How a small binder meets a DUF2889 domain: a step-by-step walk through its substitutions

The target is a DUF2889 domain-containing protein from unclassified Desulfobulbaceae; the sequence shown may be one domain of it. The binder is a minibinder of 68 residues.

Target sequence: MSIFDKLDKTKIHTRQISTETYVVDEDYLLVEGVLKDDRTKVSRRSTGELISAGTIHHMVIRLLLKLPSLGIEDLEVEIISAPYPDCLETCEVMNGMKGVSISSGFSKKVRSMAGGPRGCAHLVSLLLAMGQAAFQGFWTHESTNTNQDNIYSEERLRFLEGTCWAWRRGGKLQQTLLEKIQL
Starting design: QNRLRIRHHHRDGEPRVSVRVDAEDGRRPDLEADFTRRDLANADSPVAALGLSPEDEEFLRAALRALR

The predicted pose of the binder on its target:
């Protein structure tokens, strides 16, 4: 039982990010990401209007990824709910990600293209989450196709190295993978 | 309530904005339309012809500014 379960607390906001990865055919994966923000109480827009409780952001990004590079072949942004019309003006900037591969450096490219005033912070957050999800979906796809010979490869090390503490340079997992590659 | 859906995508290298208003019963949309740069070049207000609420029209017009 968490020490925080004893607190007398009231939920006022929920953000949900979900992703799903689909095999389309031998050449493509589809990743669908959904971001949804809900408020539980009447609130104000920054411009002062009262708005009812409910969904304030509901946004979807779809990525068609070419295998095995995870290059973004096609991209779609769907807005179901946003608090201001100007939010819709930022969606086209996301199409600049077409042709980019989901690999090391992806997060930097996303922020450089669409970060800050250049885009929508919510769509950027969603796309960044989708990058990690796409990598996990790719690994799942490779592992279920019984292609066991490629499970320990330089390509996998390149995708993983430096992405988290477990995959730090000089860490146990890096060393294990390097040994299995057998240079 | 959130029956308005606005999509930004590219087809054949051309940016597109698609709009859909889903029916309350969920069977088929009350309204669907697609916009390219060409669709907007010769018309003052093709958006007004859709009969959207003023609020929904404002959101669609914001999305369409990306095509200009």
């Amino acid at each position: 039982m968490s020490i925080f379960d004893k607190l007398d607390k009231t939920k006022i906001h929920t953000r949900q990010i979900s992703t799903e990865t689909y095999v389309v055919d031998e050449d493509y994966l589809l990743v669908e990401g959904v971001l949804k923000d809900d408020r539980t109480k009447v609130s104000r827009r920054s411009t002062g209007e009262l708005i009812s409780a409910g969904t304030i952001h509901h946004m979807v990004i779809r990525l068609l990824l070419k295998l095995p590079s995870l290059g973004i072949e096609d991209l779609e942004v769907e807005i179901i709910s946003a608090p201001y019309p100007d939010c819709l003006e930022t969606c086209e900037v996301m199409n600049g990600m077409k042709g980019v591969s989901i690999s090391s450096g992806f997060s930097k490219k996303v922020r450089s293209m669409a970060g800050g005033p250049r885009g929508c912070a919510h769509l950027v957050s969603l796309l960044l989450a989708m990058g990690q999800a796409a990598f996990q979906g790719f690994w799942t796809h490779e592992s279920t196709n019984t292609n066991q010979d490629n499970i320990y490869s330089e390509e996998r090390l390149r995708f993983l190295e430096g992405t988290c503490w477990a995959w730090r340079r000089g860490g146990k997992l890096q060393q294990t993978l390097l040994e299995k590659i057998q240079l | 309530q959130n029956r308005l859906r606005i999509r930004h995508h590219h087809r054949d290298g051309e940016p597109r904005v698609s709009v859909r208003v889903d029916a309350e019963d969920g069977r088929r949309p009350d309204l669907e339309a697609d916009f390219t740069r060409r669709d907007l070049a010769n018309a003052d207000s093709p958006v007004a012809a859709l009969g959207l609420s003023p609020e929904d029209e404002e959101f669609l017009r914001a999305a369409l500014r990306a095509l200009r």

Nothing here comes from a binding experiment: structures and rankings alike are computed.

In the starting design, two parts of the binder meet the target. Strand 1 runs alongside the target strand that holds D74 to I80, and the backbones of binder residues I6 and H8 hydrogen-bond with target I79 and V77. Around them, R5 packs against E78 and I80, while R7 forms a salt bridge with E78 but sits near R62, a like charge. H10 hydrogen-bonds to E92. Helix 2 lies against the target helix that includes L88, E89 and E92: F59 packs on A82, Y84, P85 and L88, A62 on P85, A63 on L88, and R65 pairs with E89. The target thus offers greasy patches edged with acidic residues.

Each step below makes several substitutions at once in the best design so far. The set is carried forward only if the new design is predicted to rank higher.

The first step combines R3Q, H8F, F59M and A66T. In the starting design R3 has no steady contact with the target, H8 packs on C91, F59 covers the greasy patch described above, and A66 packs on E92. The new design ranks far better, and all four substitutions are kept. F8 keeps its backbone bond to V77 and now packs on V77, L88 and C91. Q3 reaches I80, T66 touches E89 as well as E92, and M59 holds Y84, P85 and L88 but gives up A82. The larger, greasier side chain at position 8 probably helps, though its share can't be separated from the others.

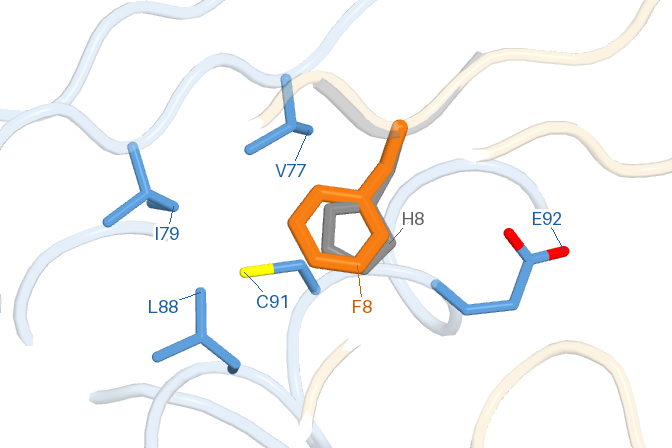
Close-up of H8F, with the old side chain in gray, the new one in orange and target residues V77, I79, L88, C91 and E92 in blue. Only one of the repeated predictions is pictured each time, with dashes for its possible hydrogen bonds; a bond that most other predictions lack is treated as absent in the text.

The next step tries Q3D, L4H, E58A and A63D. Q3 packs on I80, L4 just grazes I79 and I80, E58 packs on P85, and A63 packs on L88. This design ranks far worse, so the best design so far stands. The variant is no longer placed reliably on the target, and no new contacts can be read. One likely problem is the charge that D63 would bring to greasy L88.

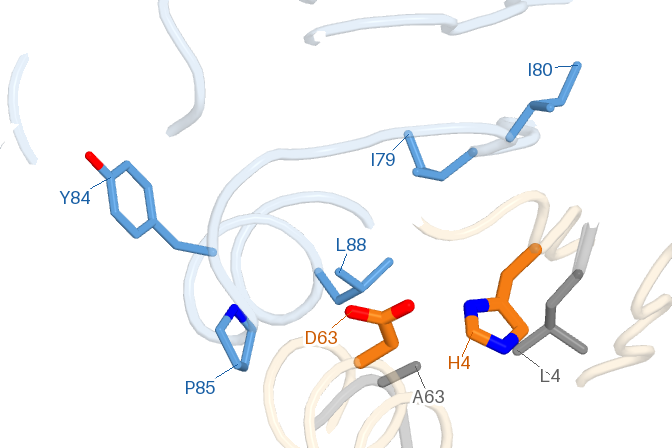
Close-up of A63D and L4H, with the variant laid onto the earlier design's pose, near target residues I79, I80, Y84, P85 and L88.

Now come D56Q, E58A and R68Q. Only E58 touches the target beforehand, packing on P85; D56 and R68 have no steady contact. The design ranks better, and all three substitutions are carried forward. A58 merely grazes P85, and Q56 and Q68 still touch nothing steadily. Elsewhere, R7 moves its salt bridge from E78 to E76 and is no longer close to R62, while H10 adds a hydrogen bond to N95. Why these three substitutions should bring that about is not clear from the contacts.

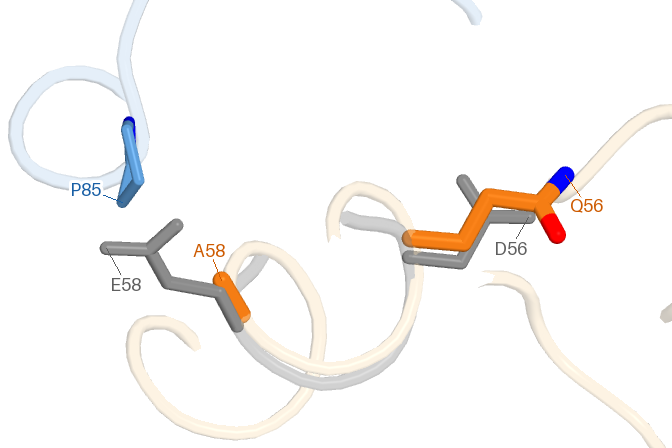
Close-up of E58A and D56Q, with target residue P85.

The following step makes H10A, T36S, A58E and M59I. H10 hydrogen-bonds to and packs on both E92 and N95, T36 is away from the target, A58 grazes P85, and M59 packs on Y84, P85 and L88. The result ranks worse, and none of the four is kept. A10 has only faint contact with D74, N95 and K98, and I59 holds L88 alone. E58 packs on P85 again, P15 packs on E92, and R7 packs on E76 without its salt bridge. Losing the polar side chain of H10 is a plausible cost.

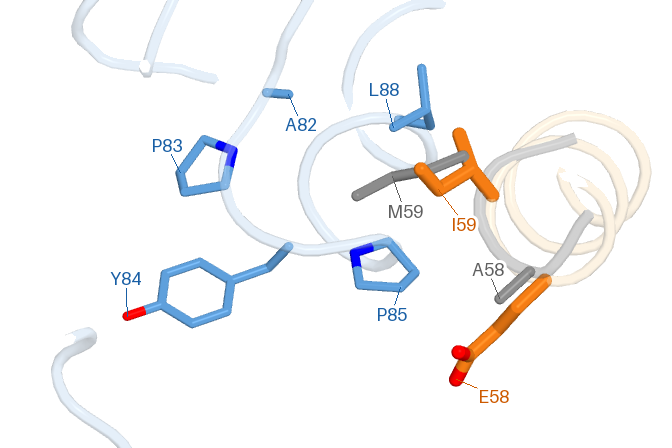
Close-up of M59I and A58E, with target residues A82, P83, Y84, P85 and L88.

F8L, H9M, M59F and A62F are tried together next. F8 packs on V77, L88 and C91, H9 brushes L75 and E76, M59 covers Y84, P85 and L88, and A62 packs on P85. Predicted rank falls far below the best design so far, which is unchanged. The binding pose is not dependable, so the contacts can't show which substitution matters most.

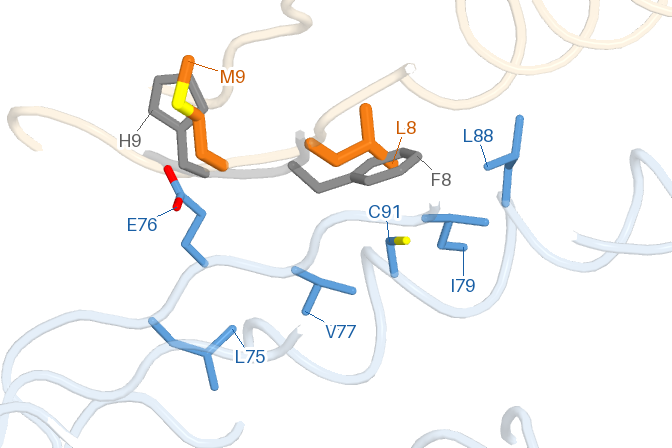
Close-up of F8L and H9M, with target residues L75, E76, V77, I79, L88 and C91.

Another step pairs R7E with M59F and A63I. R7 bridges to E76 and packs on E78, M59 sits on Y84, P85 and L88, and A63 packs on L88. Again the design ranks far worse and is set aside, with no trustworthy placement on the target. Putting a negative charge at position 7, where arginine faced two glutamates, probably causes repulsion.

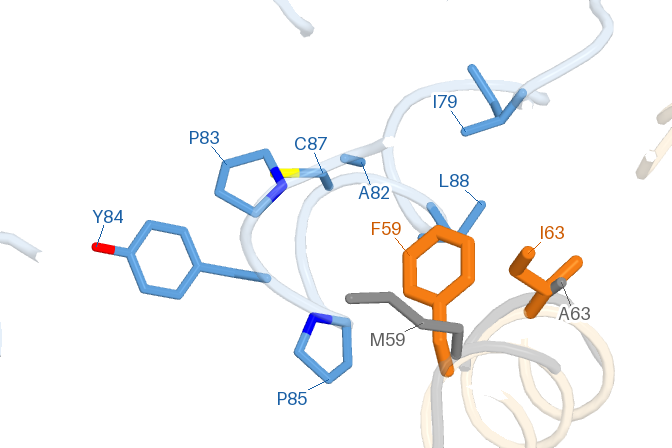
Close-up of M59F and A63I, with the variant laid onto the earlier design's pose, near target residues I79, A82, P83, Y84, P85, C87 and L88.

L4Y, R7Y and A62L form the next set. L4 grazes I79 and I80, R7 has its salt bridge with E76 and packs on E78, and A62 packs on P85. The new design ranks far worse, and the substitutions are dropped. This time the pose can be read: Y4 grazes the same two residues, Y7 packs on E76 and E78 and hydrogen-bonds to E78, and L62 adds E89 to P85. H10, however, loses its packing on E92 and its bond to N95, and M59 loses Y84. Tyrosine can hydrogen-bond to a glutamate but lacks arginine's positive charge, which may be part of the cost.

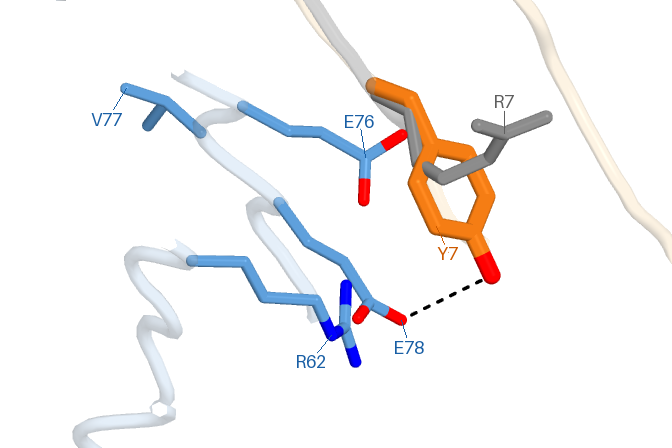
Close-up of R7Y, with target residues R62, E76, V77 and E78.

R7Y then returns alongside M59E, A62I and T66S. The old residues touch E76 and E78 (R7), Y84, P85 and L88 (M59), P85 (A62), and E89 and E92 (T66). This combination ranks worse, and the best design so far remains in place. Y7 makes the same contacts as before, E59 keeps only L88, I62 touches P85 and E89, and S66 keeps only E92. Q3 gains a hydrogen bond to the backbone of I80 and I6 packs on L88, but F8 loses V77, H10 its bond to N95, and A63 its packing on L88. A charged side chain at position 59 probably suits the greasy patch poorly.

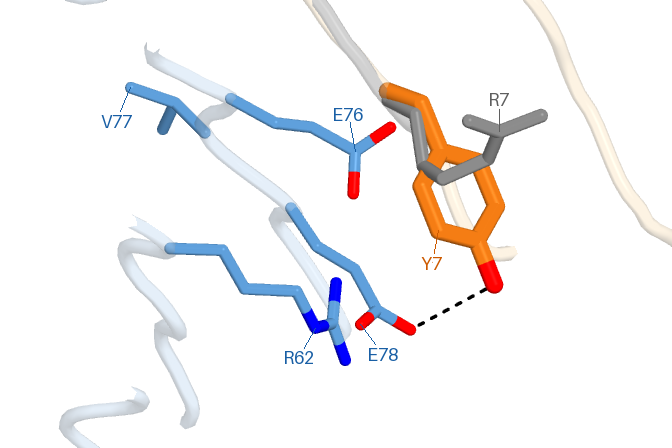
Close-up of R7Y in this second combination, with target residues R62, E76, V77 and E78.

In the step after that, the substitutions are R5H, H10F, R11Q and R65M. Three arginines are involved, with salt bridges from R5 to E78, R11 to D74 and R65 to E89; H10 bonds to and packs on E92 and N95. The design ranks far worse and is not adopted. H5 hydrogen-bonds to E78 and still packs on I80, F10 packs on N95 only, Q11 has no steady contact, and M65 barely reaches E89. Q3 bonds to the backbone of I80, R7 packs on E76 and F8 on I79, yet these gains don't make up the difference. The loss of three salt bridges is a likely reason.

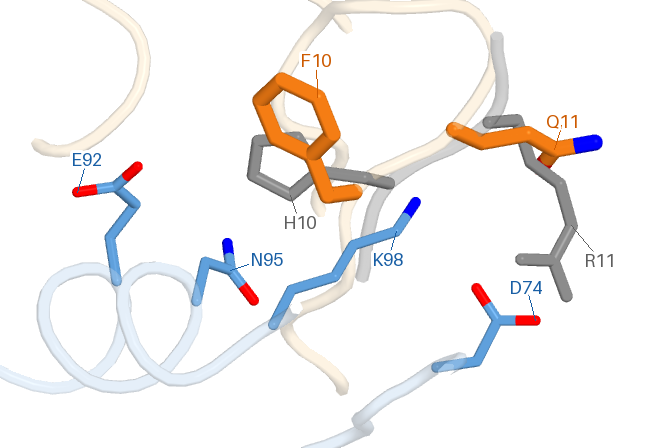
Close-up of H10F and R11Q, with target residues D74, E92, N95 and K98.

R5F, I6M and M59F come next. R5 bridges to E78 and packs on I80, the backbone of I6 bonds with I79, and M59 packs on Y84, P85 and L88. The variant ranks far worse and goes no further; its position on the target is too uncertain to read. Phenylalanine at position 5 can't replace the charge opposite E78, which may contribute. F59 alone is a doubtful culprit, since the starting design carries it in a readable pose.

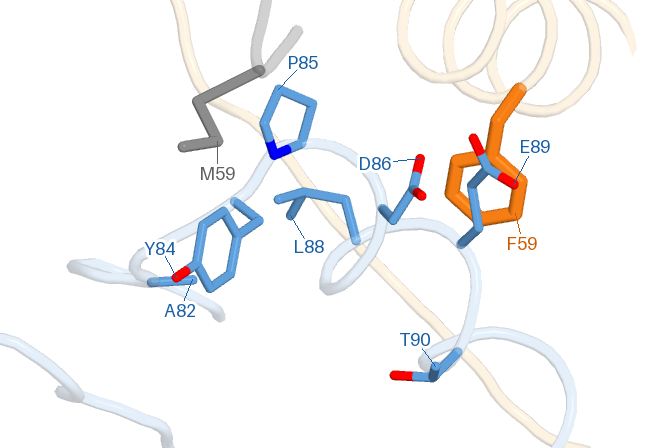
Close-up of M59F, with the variant laid onto the earlier design's pose, near target residues A82, Y84, P85, D86, L88, E89 and T90.

A step confined to helix 2 makes A58L, A63G and R65Q. A58 grazes P85, A63 packs on L88, and R65 forms its salt bridge with E89. The outcome ranks far worse, leaving the best design so far as it was, and no reliable pose survives. Glutamine is polar but uncharged, so losing the charge opposite E89 may be one cause.

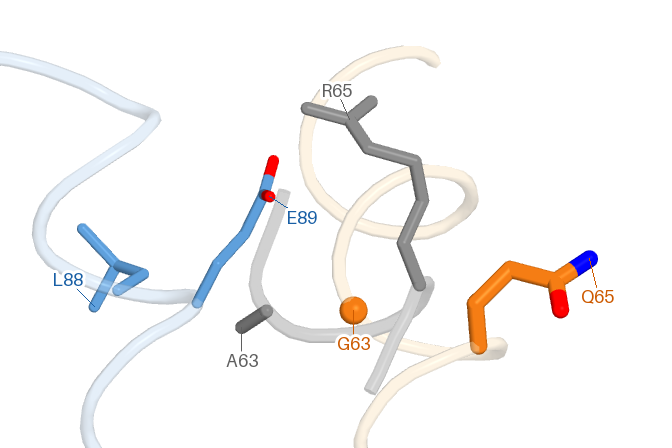
Close-up of R65Q and A63G, with the variant laid onto the earlier design's pose, near target residues L88 and E89.

Next are F8Q, S18T, A58E and T66A. F8 packs on V77, L88 and C91, S18 has no steady contact, A58 grazes P85, and T66 packs on E89 and E92. Predicted to rank far worse, this design is discarded, and its contacts can't be trusted. A polar glutamine is probably a poor replacement for phenylalanine against those greasy neighbours.

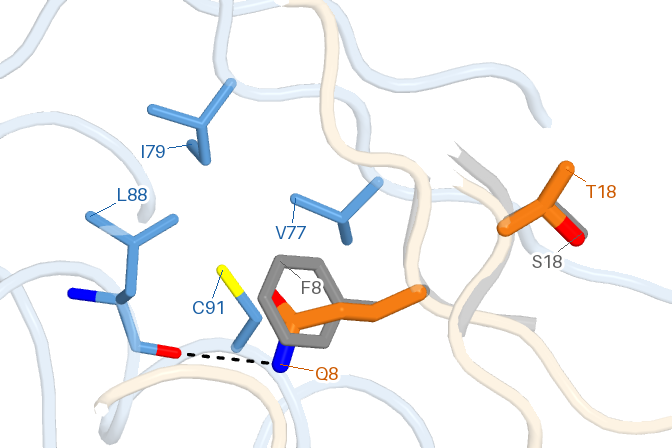
Close-up of F8Q and S18T, with target residues V77, I79, L88 and C91.

I6R, H10T, A62W and T66M follow. The backbone of I6 bonds with I79, H10 bonds to and packs on E92 and N95, A62 packs on P85, and T66 touches E89 and E92. Once more the design ranks far worse and nothing is kept; the model gives no firm placement. Tryptophan is far larger than the alanine it replaces beside P85, and may not be accommodated.

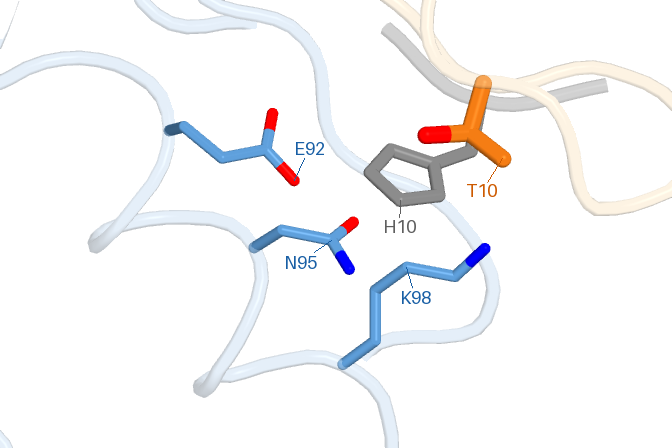
Close-up of H10T, with the variant laid onto the earlier design's pose, near target residues E92, N95 and K98.

The set F8K, P15A and A62M replaces the phenylalanine that packs on V77, L88 and C91, a proline that grazes E92, and the alanine that packs on P85. It ranks far worse, so the best design so far is retained, and the predicted interface is no longer dependable. A positive charge among greasy residues is a likely penalty at position 8.

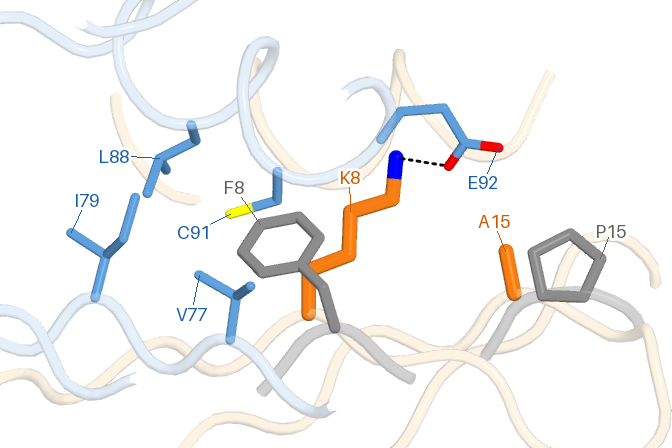
Close-up of F8K and P15A, with target residues V77, I79, L88, C91 and E92.

R11E is tried with L31R, N42G and V47I. R11 has a salt bridge with D74; the other three have no steady contact with the target. The design ranks worse and is not carried forward. E11 makes no steady contact, and R31, G42 and I47 make none either. I6 now packs on L88, R7 on E76 and A58 on P85, while F8 loses V77. Swapping a positive charge for a negative one near D74 probably hurts, though the three distant substitutions may also play a part.

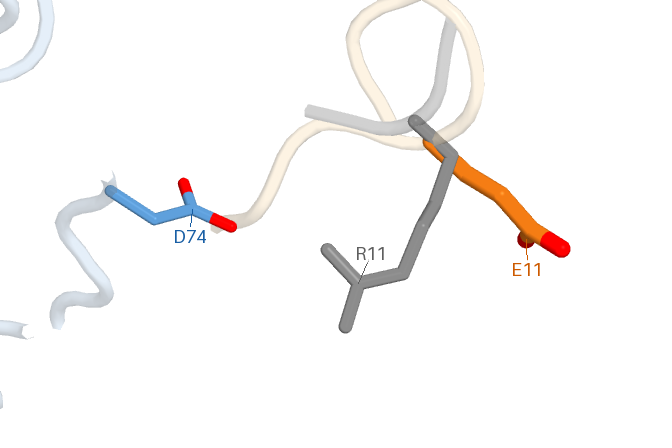
Close-up of R11E, with target residue D74.

The overall best is therefore the design reached with D56Q, E58A and R68Q, on top of R3Q, H8F, F59M and A66T. It is predicted to rank far better than the starting design.

Final design: QNQLRIRFHHRDGEPRVSVRVDAEDGRRPDLEADFTRRDLANADSPVAALGLSPEQEAMLRAALRTLQ

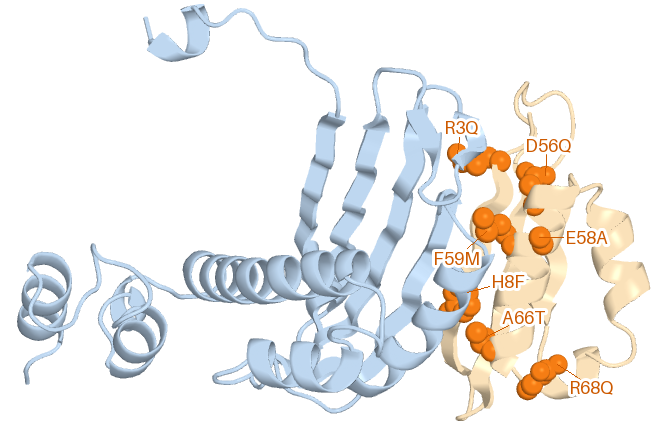
The whole final complex, with the target in pale blue, the binder in pale orange and the side chains that differ from the start as orange spheres.

What does this target want from a binder? The predictions favor a strand whose backbone pairs with V77 and I79, beside a helix lying over P85, L88, E89 and E92. At position 8 they favor phenylalanine against V77, L88 and C91; histidine gives way to it, and sets containing leucine, glutamine or lysine there all rank lower. Arginines at 5, 7, 11 and 65 suit the acidic residues E78, E76, D74 and E89, and every set that replaces one of them loses rank. H10 serves E92 and N95 better than alanine, phenylalanine or threonine appears to. On the helix, methionine at 59 is favored for the greasy patch, small alanines at 62 and 63, and threonine at 66. What to avoid is mainly acidic side chains facing the target's own acids, charge against its greasy patches, and larger residues at 62. Since substitutions always come in groups, these are leanings for single positions, not proofs, and whether any of these designs really binds is unknown.